Biochemist: This site on a Bacteroidota endonuclease mixes polar strand backbone, charged side chains and hydrophobic patches. How does a nanobody cover the greasy parts while satisfying the polar groups it takes out of water?

The target sequence is: MPVVFVYALKNDLNSEVYVGMTSELDRRLQEHNKGKNRYTKAFRPWKIFFSESHPDFISARVREKYLKTASGKNWLKKQPGFLS

The starting nanobody is: QVQLQESGGGLVQAGGSLRLSCTTSGFTSSILSVSWFRQAPGEEREFVGAIIRFGGSTYYADSVKGRFTISRDNAKNTFYLQMNSLKTEDTAVYYCAAGTKRGVISISESEYDYWGQGTQVTVSS

Modelled complex:
């Protein structure tokens, strides 16, 4: 079974956090930074500062939904990887 | 299933530089983060710094910030700790560690699933 990742992106221009899910982290990050996603075209380049492996899409989707909320994004912004 | 081996340790004078390597093998595709820890004799193991494998975000303990740099060689499954402006207080066994469940920066040893055996760094005055 392929592993599914929930991930979070930051940029150097503002405090925006983008949350997504994918089975291929490196390819997905490259797509964001090539401008292929309408939500991350601006403020490129983006960096992954958080990722989390999940055994399937269902568990990943539940986690992704939480992290996209205000509470989830506030939690992400307190992580050392975001602040550095 | 992931193996880590540190190398590059040795004796160096204060003010000098040294580069440690963390060579990874096995199921290296599972690695999401790599960190360096160190342990001086009689002390608890302490966090030095970490890198998130994809995207390259890094973080350093205050005691080494500005002097140490973590990097990755995309071609060799190897992570580096470049140590500059070394002080006698940097004397320790240095360990690399890998996280395979989360790609996060963490000072907690429990976040890292696999550990190397360590390499000695000795900084003389």
């Amino acid at each position: 079974m392929p592993v599914v990742f929930v991930y979070a992106l930051k940029n150097d221009l503002n405090s925006e956090v983008y949350v997504g899910m994918t089975s291929e982290l490196d390819r997905r990050l490259q797509e964001h930074n090539k401008g292929k996603n309408r939500y991350t075209k601006a403020f490129r380049p983006w960096k992954i500062f958080f990722s989390e492996s999940h055994p399937d899409f269902i568990s990943a989707r539940v986690r992704e939904k939480y992290l996209k909320t205000a509470s989830g994004k506030n939690w992400l912004k307190k992580q050392p990887g975001f602040l550095s | 299933q992931v193996q880590l081996q540190e190398s590059g340790g040795g004796l160096v004078q204060a003010g000098g530089s040294l580069r440690l390597s963390c060579t990874t093998s096995g199921f290296t595709s599972s690695i999401l983060s790599v960190s360096w820890f160190r342990q001086a004799p009689g002390e608890e193991r302490e966090f030095v710094g970490a890198i998130i494998r994809f995207g390259g975000s890094t973080y350093y303990a205050d005691s080494v910030k500005g002097r140490f740099t973590i990097s990755r060689d995309n071609a060799k499954n190897t992570f580096y700790l470049q140590m500059n402006s070394l002080k006698t207080e940097d004397t320790a066994v240095y360990y690399c560690a890998a996280g395979t469940k989360r790609g996060v920066i963490s000072i907690s040893e429990s976040e890292y699933d696999y550990w190397g055996q360590g390499t000695q760094v000795t900084v003389s005055s």

Structural biologist: All structures and shifts in binding here are computed, not measured. Numbering runs sequentially along each chain, with no antibody scheme. At the start, the binder's CDR3 backbone hydrogen-bonds to target S51 and S53, while its side chains meet target F50, E52, P80 and G81. CDR1 touches target F5, and CDR2 reaches target L25, D26, I48, F49 and S84. Each candidate is made from, and compared with, the best design so far, which I call the template.

Biochemist: What does I to Y at position 107 of the binder do?

Structural biologist: Predicted affinity rises. Isoleucine at this CDR3 position has no lasting partner, whereas tyrosine rests against target P80. Aromatic rings pair well with proline, which may explain the gain, and binder F54 also picks up target F5. This candidate becomes the template.

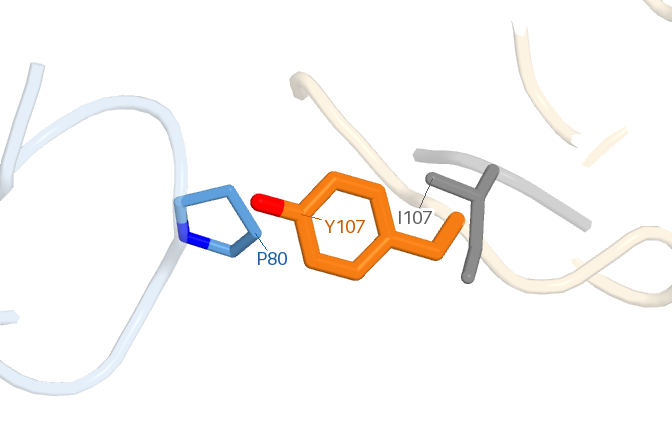
I to Y at position 107 beside target P80, with the old side chain gray, the new one orange and the target blue. In every panel, a dashed line is a polar contact in that particular model; a bond that most other predictions lack is treated as absent in the text.

Biochemist: And G to I at position 103?

Structural biologist: That is expected to hurt badly. Binder G103, in CDR3, hydrogen-bonds through its backbone to target S51, and with isoleucine no reliable binding arrangement emerges. A branched side chain probably cannot fit where the chains run so close.

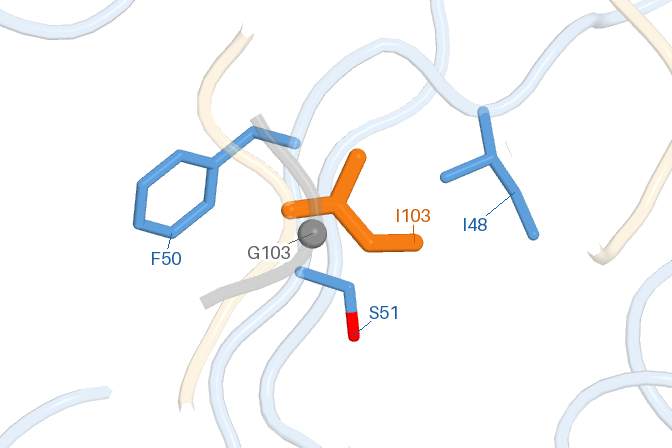
G to I at position 103, with target I48, F50 and S51.

Biochemist: What about K to N at position 101?

Structural biologist: Predicted affinity falls. Asparagine preserves this CDR3 residue's main-chain pairing with target S53, but loses a further hydrogen bond from its backbone to that serine. The side chain may influence how the backbone sits.

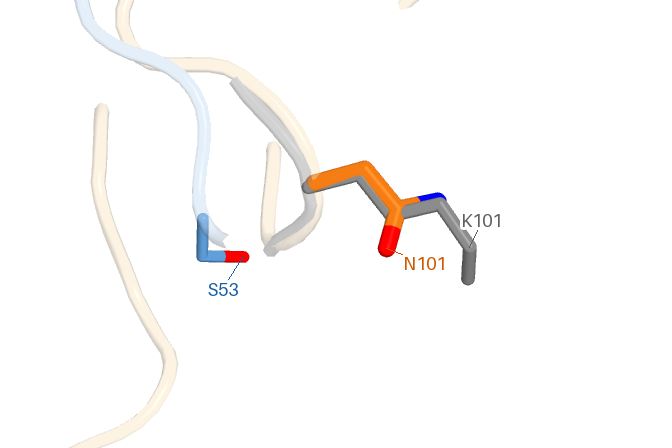
K to N at position 101, near target S53.

Biochemist: Next door, how does T to V at position 100 fare?

Structural biologist: It is predicted to stabilize the complex. Threonine only grazes target S53, while valine's backbone hydrogen-bonds to it. Replacing a hydroxyl with a methyl keeps the branched shape and may settle the loop. Binder I52 loses target F49 and binder F54 loses target F5, yet V100 joins the template.

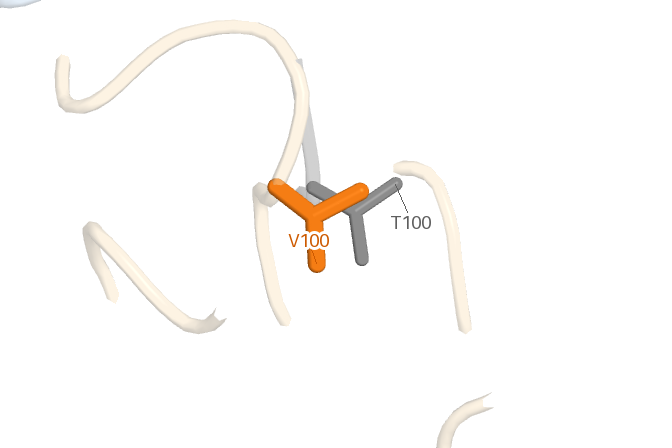
T to V at position 100, with no target residue near enough to draw.

Biochemist: And K to G at position 101?

Structural biologist: This candidate is expected to be a much weaker binder. Lysine's backbone pairs with target S53, but the glycine version cannot be placed with confidence. Glycine has the same bonding groups, so its extra flexibility is a plausible cause.

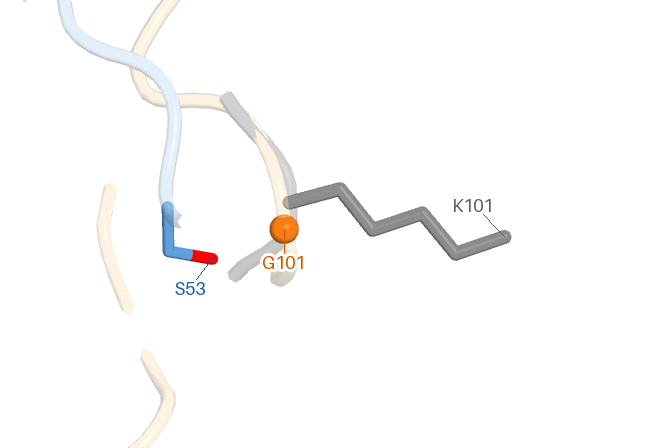
K to G at position 101, beside target S53.

Biochemist: What happens with Y to V at position 107?

Structural biologist: The change is predicted to be deleterious. Tyrosine lies against target P80, and valine finds no steady contact. It is hydrophobic but presumably too short to reach.

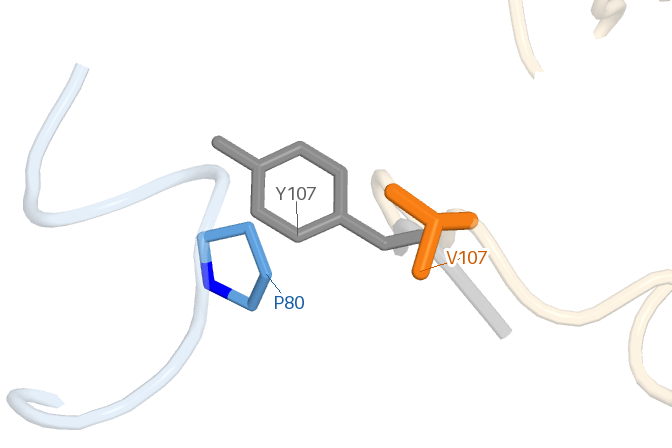
Y to V at position 107, with target P80.

Biochemist: And Y to I at position 107?

Structural biologist: Predicted affinity falls sharply. Restoring the starting residue gives up target P80. With valine, this suggests that the ring's reach and flat face matter, though the contacts do not explain why isoleucine costs more. The template keeps Y107.

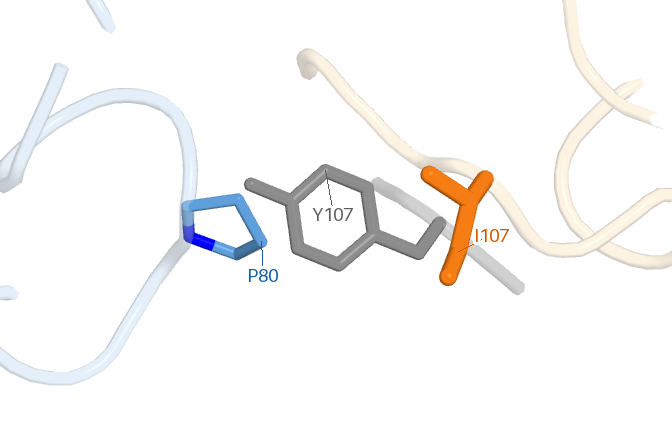
Y to I at position 107, with target P80.

Biochemist: How about V to P at position 104?

Structural biologist: It is predicted to destabilize the complex severely. Valine sits against target F50, and with proline the binding geometry becomes uncertain. Proline restricts the backbone and lacks an amide hydrogen, so it may distort CDR3 right beside the segment paired with the target strand.

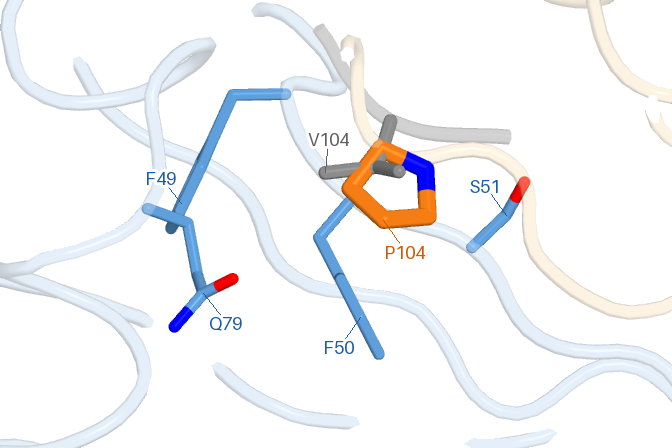
V to P at position 104, among target F49, F50, S51 and Q79.

Biochemist: What does I to M at position 105 do?

Structural biologist: It is expected to hurt a great deal. Both residues touch target G81, but binder G103 loses a hydrogen bond to target S51. Binder I52 and F54 regain target F49 and F5, respectively, without making up the difference. Perhaps branched isoleucine braces CDR3 in a way that flexible methionine cannot.

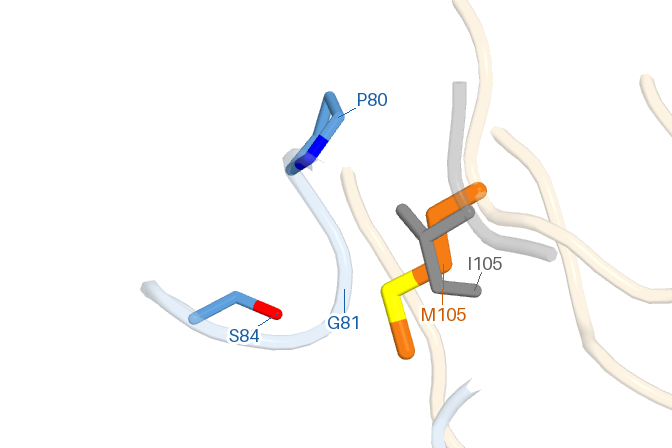
I to M at position 105, with target P80, G81 and S84.

Biochemist: Suppose L to S at position 32 comes with F to R at position 54?

Structural biologist: Predicted affinity drops steeply. In the template, L32 of CDR1 covers target F5, and F54 of CDR2 lies against target L25 and D26. The candidate has no dependable placement. Both changes put polar groups where hydrophobic ones sit, a likely cost, but their shares cannot be separated here.

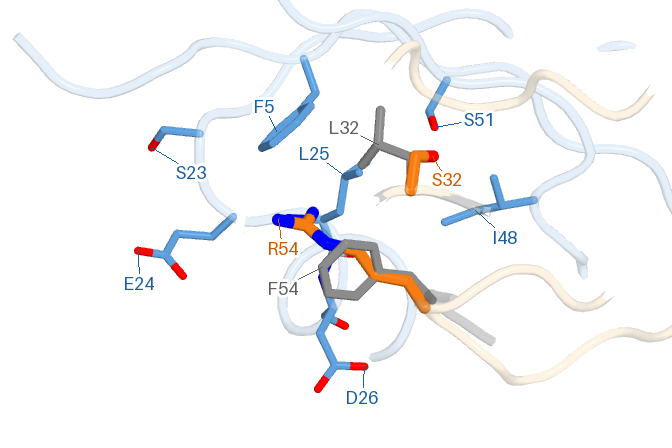
L to S at position 32 and F to R at position 54, laid onto the template's pose, with target residues including F5, L25 and D26.

Biochemist: And G to S at position 103?

Structural biologist: That is predicted to be strongly deleterious. Glycine's backbone bonds to target S51, whereas serine leaves no convincing complex. Since a small polar residue fares much like isoleucine, I infer that the position needs glycine's lack of a side chain or its unusual backbone angles.

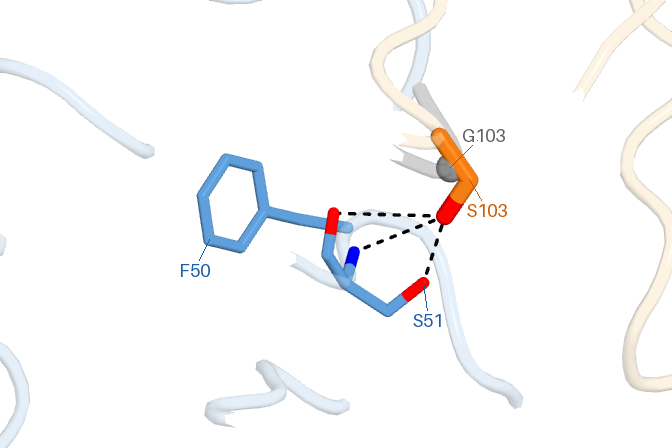
G to S at position 103, beside target F50 and S51.

Biochemist: In CDR2, what about Y to L at position 59?

Structural biologist: This one is expected to be a stronger binder. Tyrosine has no persistent contact in the current template, while leucine nestles against target P80 and S84, and binder I52 recovers target F49. Leucine's smaller, nonplanar shape may fit this patch better. L59 is carried forward.

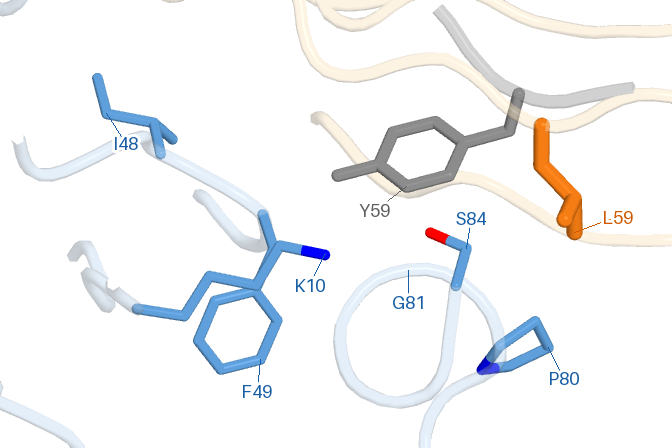
Y to L at position 59, with target residues including F49, P80 and S84.

Biochemist: How do L to H at position 32 and K to H at position 101 fare together?

Structural biologist: Predicted affinity falls. Binder H32 keeps target F5, adds S51, E52 and S53, and hydrogen-bonds to both serines. Other binder residues gain target F5, W75 and Q79. However, binder H101 retains only the main-chain pairing with target S53, and binder R102 loses its salt bridge to target E52. CDR2 also loses contacts with target D26 and S84. The new contacts apparently do not repay those losses, though neither histidine can be singled out.

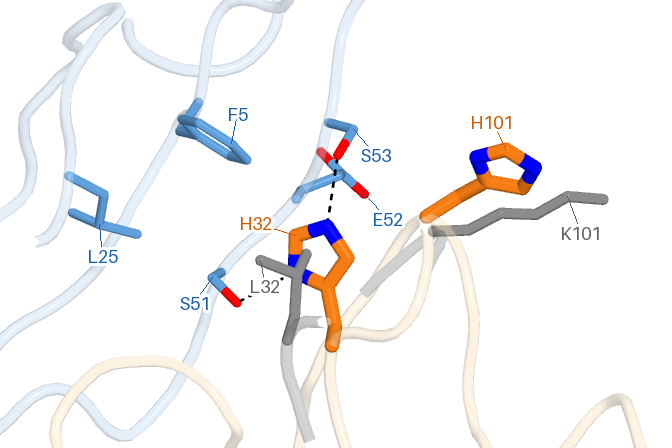
L to H at position 32 and K to H at position 101, with target F5, L25, S51, E52 and S53.

Biochemist: And G to A at position 55 with R to I at position 102?

Structural biologist: The pair is predicted to destabilize the complex greatly. Binder G55 only brushes target L29 and K47, while binder R102 forms a salt bridge with target E52 despite the like charge of target R63 nearby. The candidate's position is unresolved. Isoleucine cannot form that bridge, and alanine might strain CDR2, so either could contribute.

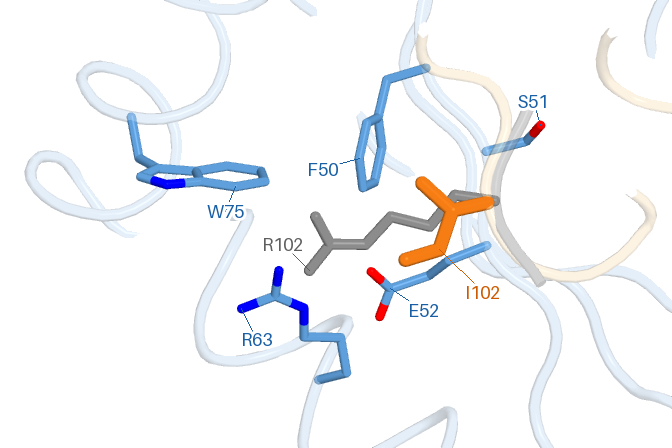
R to I at position 102, with target residues including E52, R63 and W75.

Biochemist: What about F to N at position 54?

Structural biologist: Expect a far weaker binder. Phenylalanine covers target L25 and D26, and asparagine yields no trustworthy arrangement. A small amide is probably a poor substitute for a broad nonpolar ring against that helix.

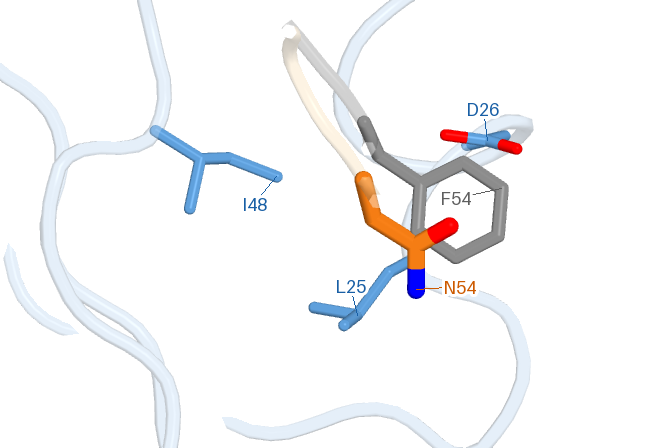
F to N at position 54, near target L25, D26 and I48.

Biochemist: And L to N at position 59?

Structural biologist: It is expected to hurt. Leucine fits against target P80 and S84, but asparagine merely skims them. The two have similar branching, which suggests that leucine's nonpolar surface is useful here.

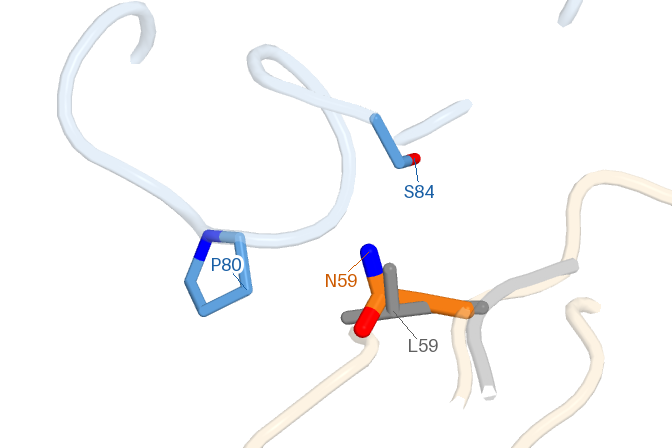
L to N at position 59, with target P80 and S84.

Biochemist: What comes of S to L at position 57 plus L to V at position 59?

Structural biologist: Together they are predicted to be beneficial. Binder residue 57 trades a hydrogen bond to the backbone of target I48 for packing against target K10, F49 and G81. The shorter V59 keeps only glancing contact with target P80, G81 and S84. The new hydrophobic packing may outweigh both losses, but neither change is seen alone. Both enter the template.

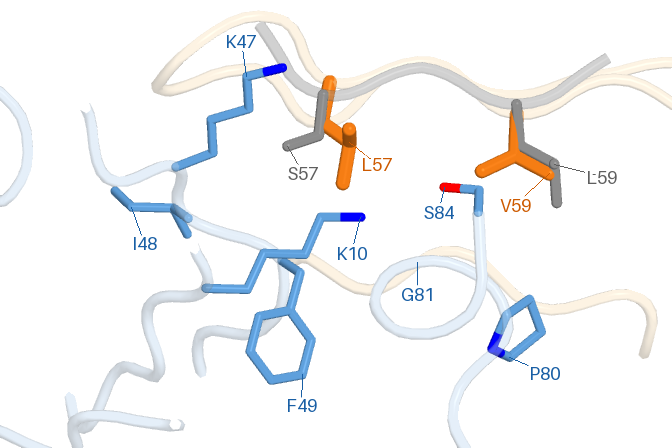
S to L at position 57 and L to V at position 59, with target residues including K10, I48, F49, P80 and G81.

Biochemist: How does F to R at position 54 fare by itself?

Structural biologist: Predicted affinity plunges. The ring's contact with target L25 and D26 gives way to an ill-defined complex. Arginine might seem a partner for that aspartate, but this result and the asparagine one both suggest that nonpolar packing matters more.

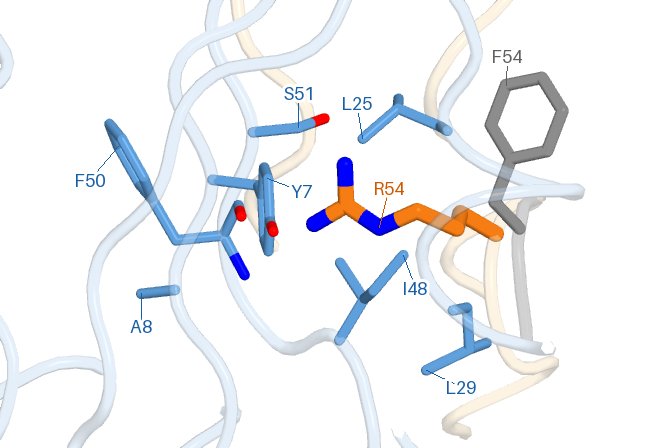
F to R at position 54, laid onto the template's pose, with target residues including L25, L29 and I48.

Biochemist: And G to S at position 103 with Y to F at position 107?

Structural biologist: They are expected to hurt severely. In the template, these positions bond to target S51 and touch target P80, respectively, but the candidate cannot be reliably positioned. Serine alone is already very costly in an earlier template, so it may account for this, leaving phenylalanine's effect unknown.

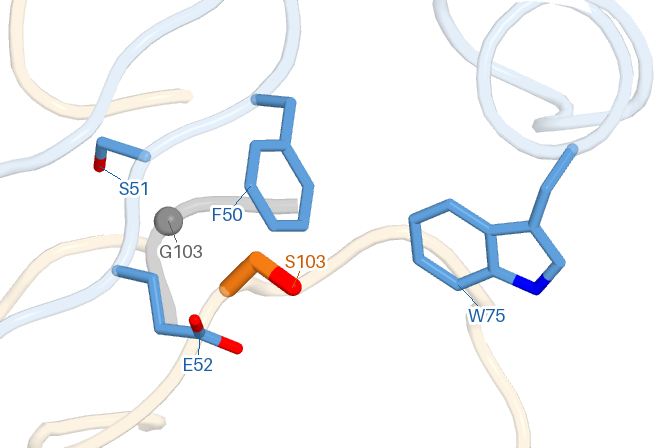
G to S at position 103, laid onto the template's pose, with target F50, S51, E52 and W75.

Biochemist: Which design ranks best overall?

Structural biologist: The one combining S to L at position 57, Y to V at position 59, T to V at position 100 and I to Y at position 107. It is expected to be a much stronger binder than the start, and its interface is modelled with confidence.

Its sequence is: QVQLQESGGGLVQAGGSLRLSCTTSGFTSSILSVSWFRQAPGEEREFVGAIIRFGGLTVYADSVKGRFTISRDNAKNTFYLQMNSLKTEDTAVYYCAAGVKRGVISYSESEYDYWGQGTQVTVSS

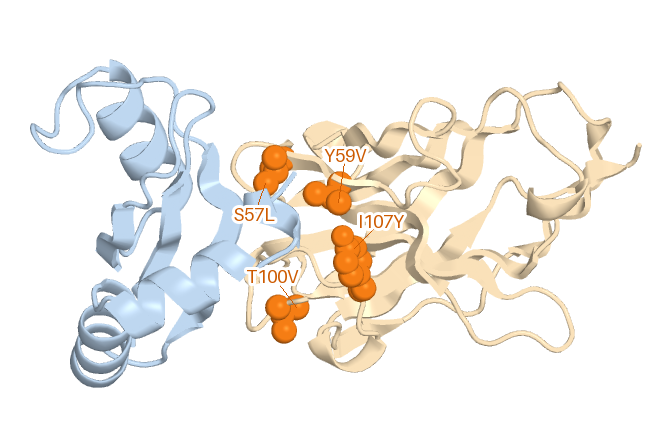
The whole final complex, with the target pale blue, the binder pale orange and side chains that differ from the start as orange spheres.

Biochemist: So what does this target want from a binder?

Structural biologist: The predictions favor a CDR3 whose backbone pairs with the target strand at S51 and S53, with valine at binder position 100, lysine at 101 and glycine at 103. Binder R102 supplies a positive partner for target E52.

Around that polar core, they favor well-fitted nonpolar side chains: binder L32 on target F5, F54 on target L25, V104 on target F50, and branched I105 and aromatic Y107 on the target's P80 and G81 patch. In CDR2, binder I52 meets target I48 and F49, and leucine at 57 with valine at 59 is the preferred combination among those compared.

They disfavor a side chain at 103, glycine at 101, proline at 104, methionine at 105, polar replacements at 54, asparagine at 59, and valine or isoleucine at 107. Extra contacts alone do not ensure higher predicted affinity, especially when a strand hydrogen bond or the salt bridge is lost along the way.